Target, the ABM domain-containing protein from Rhizobiaceae: MTTNTILEIAVCTVTDKPAAEEARRAAMAAVKTYPGFVSWRPLTSMDQRDMIADLVEWADKQSAEAAAAKVQADPAFAPYMAAITGVTLMQHFETQDTIRDNG

Starting nanobody (VHH), numbered sequentially along the chain: EVQLVESGGGLVQPGGSLTLSCAASGFTKPPYLTAWYRQAPGKKRELVAGVIVTGDTFYMDSVKGRFTISRDNAKNSVYLQMNSLRAEDTAVYYCAAIVFISPITFEKYWGQGTLVTVSS

Predicted structure:
């Protein structure tokens, strides 16, 4: 049985994509020190100029919940969150079975 | 019902001062961030200044030294003091608040906007 990681998926619109992406890098630097952090994959929309997304992976549910609480007291995330004009999706998902290329 | 109501906009001469207010109601806990944005005709809405639940503040470069954001928790209000106003500060000013509604999700609430016109 593999450990089920937690994937936080956020899809947002922003006021200024280059500025939002700069602020995102600062948030990414802060989150690297959080217990249970696995990865952050920052994404930009190919089709909508003001849309970005984030895939943030945590080792387990406890780590994801602790991180979410810690973020609420951490000023490093405020410039990024301030750049967000709208939230299309923001949820945590438990990962499921993975199919991989054995090639 | 969460509401943000801006006030204090108006017509002011270059070099003048104006104080904008953002009155909040209906929040069950303090916002993580309350921020002011502005939008001039034909331009994108841009961040002006923010105040974080920690008390820390931040500003866009073009307003540093001229604008001051502050918070009055007793009145559930955030203020933007604007000094040394310039024609390019003319815009509709919006306040917004980010509130965590669960450990893992947040919502962003917007006010209706208040017009600031800087003109001779």
């Amino acid at each position: 049985m593999t450990t089920n990681t937690i994937l936080e998926i956020a899809v947002c619109t922003v006021t200024d994509k280059p500025a939002a992406e700069e602020a995102r890098r600062a948030a990414m630097a802060a989150v690297k020190t959080y217990p249970g952090f696995v990865s952050w994959r920052p994404l930009t929309s190919m089709d909508q100029r003001d849309m970005i997304a984030d895939l943030v992976e945590w080792a387990d549910k406890q780590s994801a919940e602790a991180a979410a609480a810690k973020v609420q007291a951490d000023p490093a995330f405020a410039p990024y969150m301030a750049a967000i004009t709208g939230v299309t999706l923001m949820q945590h998902f438990e990962t499921q079975d993975t199919i991989r290329d054995n090639g | 019902e969460v509401q943000l109501v801006e006030s204090g906009g108006g017509l002011v001469q270059p070099g003048g001062s104006l104080t904008l207010s953002c009155a909040a109601s209906g929040f069950t806990k303090p916002p993580y961030l309350t921020a002011w944005y502005r939008q001039a005709p034909g331009k994108k809405r841009e961040l002006v200044a923010g105040v974080i639940v920690t008390g820390d503040t931040f500003y866009m470069d073009s307003v540093k030294g001229r604008f001051t954001i502050s918070r009055d928790n007793a009145k559930n209000s955030v203020y933007l003091q604007m000094n040394s106003l310039r024609a390019e500060d003319t815009a509709v000013y919006y306040c917004a608040a980010i509130v965590f509604i669960s450990p893992i999700t947040f919502e962003k609430y917007w006010g209706q906007g208040t017009l600031v016109t800087v003109s001779s």

All structures here were modeled, so every effect on binding is a prediction and not a measurement.

## Design 1

L33→T, V53→I and I104→V were predicted to weaken binding greatly relative to the starting nanobody, the first template. Binder L33 had rested on target M81 and A82, and I104 on target H92, while V53 grazed target Q72. The variant could not be placed reliably, so its contacts offered no explanation.

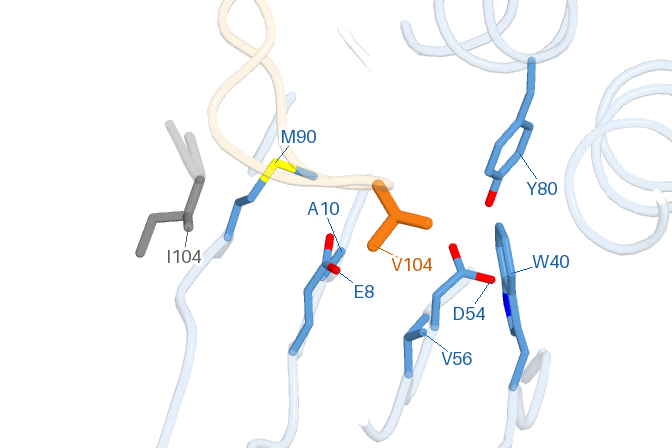
I104→V overlaid on the earlier pose near target E8, W40 and M90, with the old side chain gray, the new one orange and target residues blue. Throughout, dashed lines are the polar contacts of just the one model drawn; only those that persist from model to model count as bonds in the text.

## Design 2

V53→K, F100→W and S102→G gave a predicted gain and became the template. In CDR3, W100 kept the phenylalanine's contacts with target V71, Q72 and M81, and the G102 backbone hydrogen-bonded to Q72, which serine had only brushed. Binder K53 remained peripheral. The larger ring or the new bond may have helped.

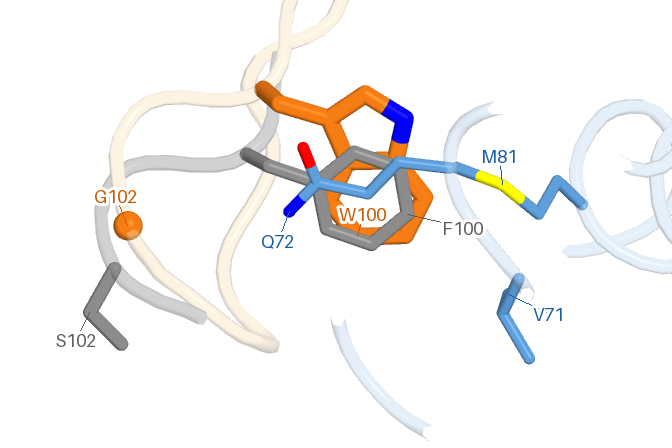
F100→W and S102→G beside target V71, Q72 and M81.

## Design 3

Y32→R, D56→E and I104→N made a much poorer predicted binder. In CDR1, Y32 had lain against target Q72, A78 and M81 and bonded to the D74 backbone; arginine reached only Q72. Binder N104 kept target M90 but lost Q91 and H92, while E56 still met target P75. Losing both aromatic and aliphatic packing was the likely cost.

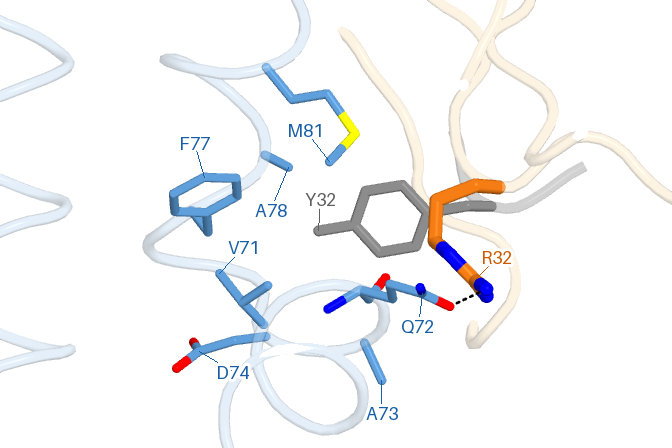
Y32→R near target Q72, D74, A78 and M81.

## Design 4

L33→P, I98→D and G102→K were expected to reduce affinity. Binder P33 traded target A78 and A82 for M81, and K102 lost the backbone bond to target Q72. Binder D98 set a carboxylate against the nonpolar target M81, probably a poor match.

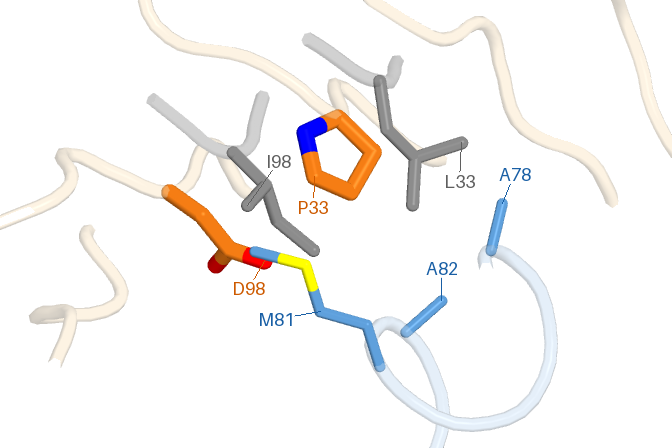
L33→P and I98→D with target A78, M81 and A82.

## Design 5

The pair I104→V and F106→V was predicted to be deleterious. Binder residue 104 lost target Q91, and residue 106 kept target M81 but lost V87. Both stayed hydrophobic, which suggested that reach mattered as well.

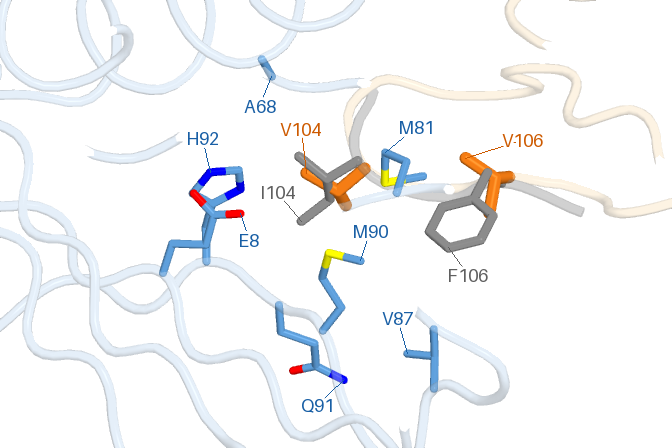
I104→V and F106→V facing target M81, V87 and M90–H92.

## Design 6

T34→I and I104→L were predicted to strengthen binding and were carried forward. Binder I34 made no lasting target contact, and L104 covered the same target M90, Q91 and H92 as before. Binder Y32 regained a bond to the target A78 backbone, but contacts at the substituted positions did not explain the gain.

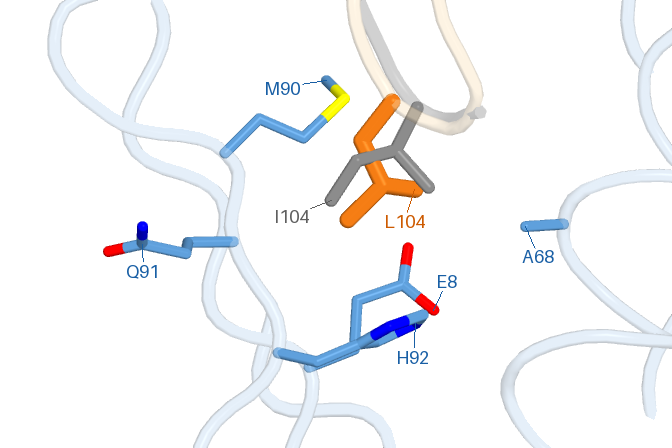
I104→L beside target M90, Q91 and H92.

## Design 7

A predicted loss followed F58→L and F106→T. Binder L58 gave up target P79, and T106 held target M81 but no longer I84 or V87. The nanobody shifted, and two CDR3 backbone bonds to target Q72 disappeared. The two rings may have steadied the pose by spanning several nonpolar residues each.

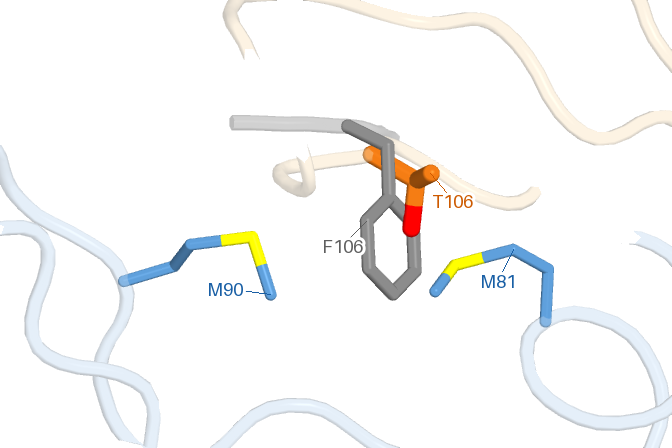
F106→T near target M81 and M90, with the earlier binder overlaid on the new pose.

## Design 8

F58→P, P103→I and F106→L were predicted to weaken binding. Binder P58 left target A78 and P79, and L106 only skimmed target M81 and V87. New packing of binder I103 against target E65 and A68 apparently did not compensate for the missing rings.

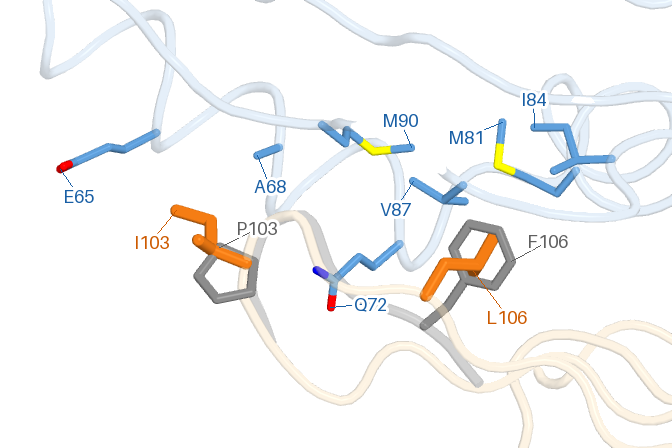
P103→I and F106→L with target E65, A68, M81 and V87.

## Design 9

With G102→I and F106→E, expected affinity fell sharply. Binder I102 lost the bond to target Q72, and E106 hardly engaged the patch of target M81, I84 and V87, where a charge was presumably unwelcome. Binder Y32 also lost both bonds to the target backbone.

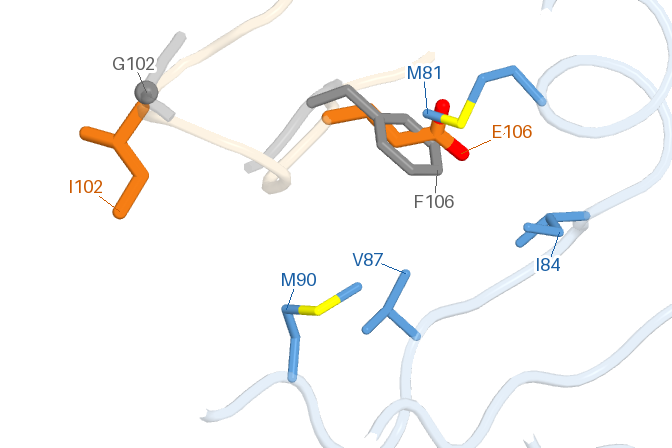
F106→E and G102→I, shown with target M81, I84, V87 and M90.

## Design 10

D56→L and L104→D produced a large predicted loss. Binder residue 56 still touched target P75. Binder D104 bonded to target H92 but gave up leucine's packing along M90–H92 and sat close to target E8. Lost packing and repulsion between the carboxylates probably outweighed the bond.

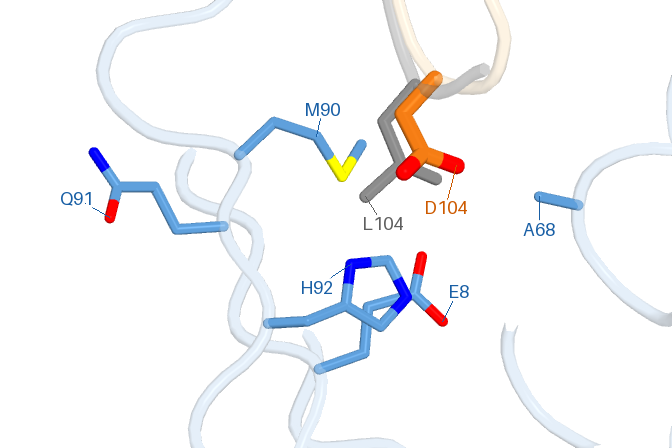
L104→D near target E8, M90 and H92.

## Design 11

G102→A and L104→I yielded a poorer predicted binder. Binder A102 retained the backbone bond to target Q72, and I104 kept target M90–H92 while adding A68. These contacts did not account for the decline.

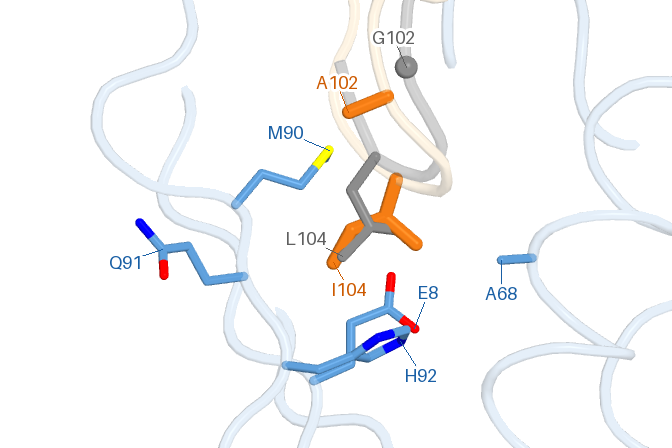
L104→I and G102→A with target A68, M90, Q91 and H92.

## Design 12

W100→P, G102→S and L104→I were expected to enhance affinity, and this design became the template. Binder P100 stayed on target M81 and bonded to Q72 through its backbone, while S102 bonded to target E8. Binder I104 moved to target strand residues E8, W40, D54 and V56, and P103 now lay among target V31, W58, A67 and F77. Framework K44 gained a salt bridge to target D50.

The starting nanobody also had S102 and I104 without this arrangement, so proline's restricted backbone may have reshaped the loop, although it was never tested alone.

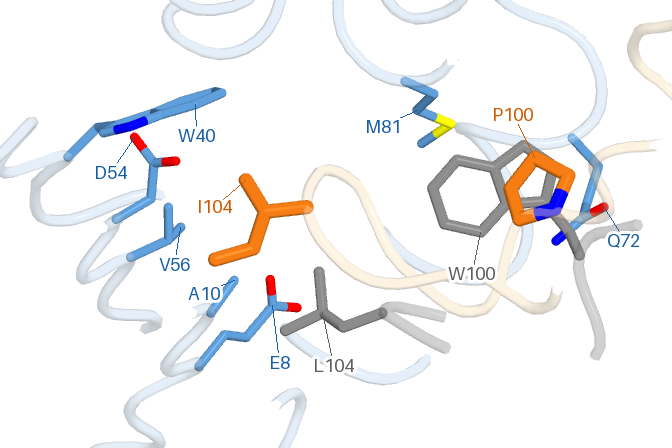
L104→I and W100→P near target W40, V56, Q72 and M81, with the earlier binder overlaid on the new pose.

## Design 13

I101→T and T105→F were predicted to be neutral and were not kept. Binder residue 101 remained at the margin. Binder F105 extended threonine's contacts with target M90 and H92 to E8, I9, A10 and Q91, while Y37 lost target T85. The wider contact brought no evident net benefit.

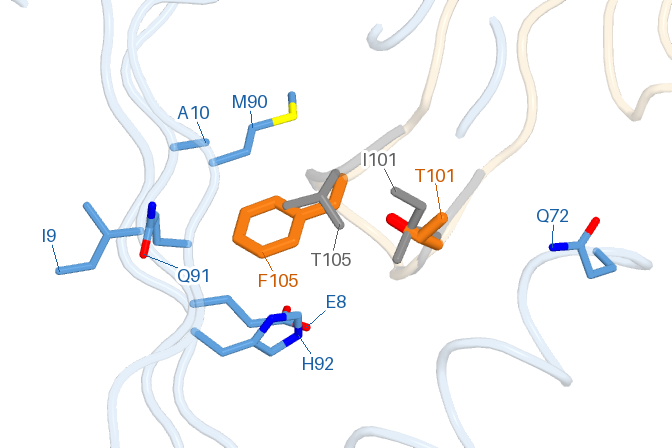
T105→F and I101→T with target E8–A10, Q72 and M90–H92.

## Design 14

L33→F, F58→G and P100→S were predicted to be strongly deleterious. Binder F33 kept leucine's partners, but G58 abandoned target A78, P79 and A82. Binder S100 lost both the target Q72 bond and the M81 packing. Removing the ring, loosening CDR3, or both could have been responsible.

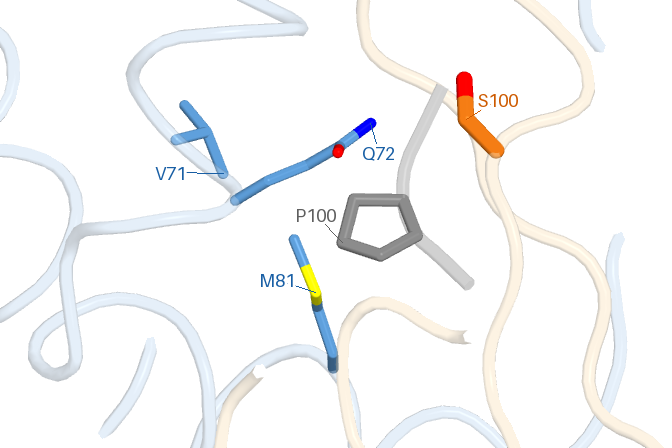
P100→S beside target V71, Q72 and M81.

## Design 15

Y32→L, I101→L and F106→L were expected to reduce affinity substantially. Leucine's side chain could not replace the hydrogen bonds from binder Y32 to the backbone of target D74, F77 and A78. Binder L106 lost target V87 and M90, while L101 stayed marginal. Hydrophobicity alone seemed insufficient at one or both aromatic positions.

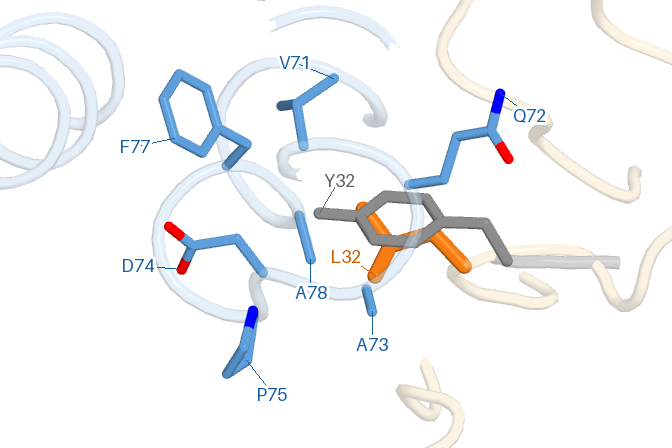
Y32→L near target D74, F77 and A78.

## Design 16

P103→S, T105→Y and K108→H led to a steep predicted loss. Binder S103 left the site formed by target V31, W58, A67 and F77, and Y105 exchanged target M90 and H92 for V87. Binder H108 still bonded to the target I84 backbone and added a bond to M81, making lost nonpolar packing the likelier cause.

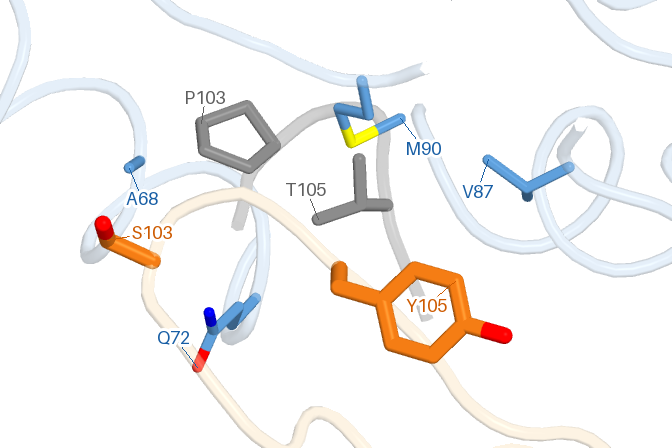
P103→S and T105→Y near target A68, Q72, V87 and M90, with the earlier binder overlaid on the new pose.

## Design 17

The design carrying Y32→I, D56→E and P103→R was a far poorer predicted binder. Binder I32 made none of tyrosine's hydrogen bonds, and R103 lay outside proline's hydrophobic site, probably too long and too polar for it. Binder E56 rested on target P75, but the pose shifted and the salt bridge to target D50 broke.

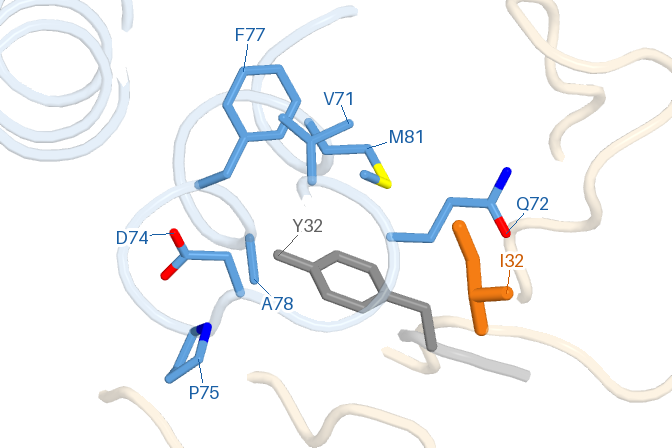
Y32→I with target Q72, D74, A78 and M81.

## Design 18

S102→W and F106→W were predicted to weaken binding markedly. Binder W102 lost serine's bond to target E8, and W106 stayed on the hydrophobic patch but swapped target V87 for F77. The nanobody moved, separating its Y32 from target A78, perhaps to accommodate the added bulk.

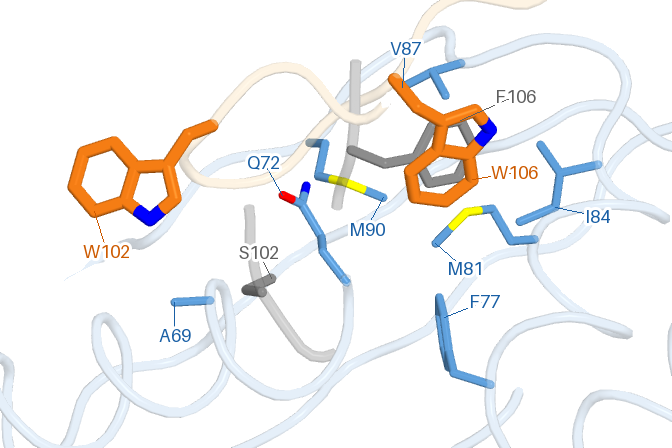
F106→W and S102→W near target A69, F77, M81 and V87.

## The best design

Design 12 was the best overall and a far better predicted binder than the start. It differed from the start by T34→I, V53→K and F100→P, as positions 102 and 104 had returned to serine and isoleucine.

Final sequence: EVQLVESGGGLVQPGGSLTLSCAASGFTKPPYLIAWYRQAPGKKRELVAGVIKTGDTFYMDSVKGRFTISRDNAKNSVYLQMNSLRAEDTAVYYCAAIVPISPITFEKYWGQGTLVTVSS

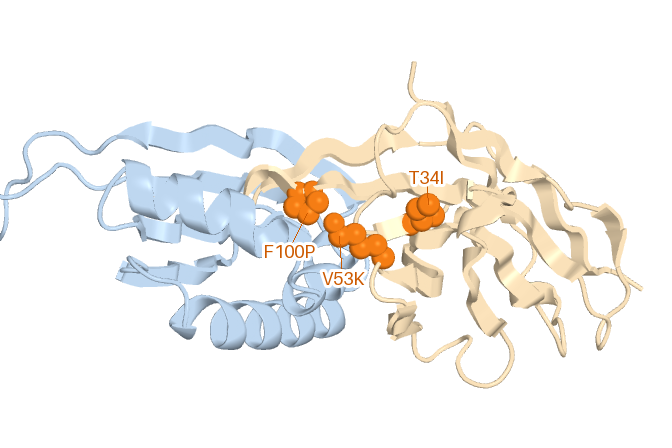
The final complex, with the target pale blue, the binder pale orange and side chains that differ from the start as orange spheres.

## What the predictions favored

Substitutions always came in groups, so preferences at single positions are inferences. Along target Q72–A82, the predictions favored tyrosine at binder position 32, which both packed and bonded to the target backbone. Beside it, the nonpolar binder residues L33, F58 and I98 covered target A78, P79, M81 and A82. Phenylalanine suited binder position 106, spanning target M81, I84, V87 and M90; every design with a smaller, polar or larger replacement was a predicted loss.

Elsewhere in CDR3, the favored combination was proline at 100, a small residue at 102, proline at 103 against target V31, W58, A67 and F77, and isoleucine or leucine at 104, depending on the loop's arrangement. Binder positions 101 and 105 tolerated a joint change to threonine and phenylalanine.

The predictions argued against removing the rings at binder positions 32, 58 and 106, adding bulk at 102, or placing charge at 98, 103, 104 or 106, particularly an acid near target E8.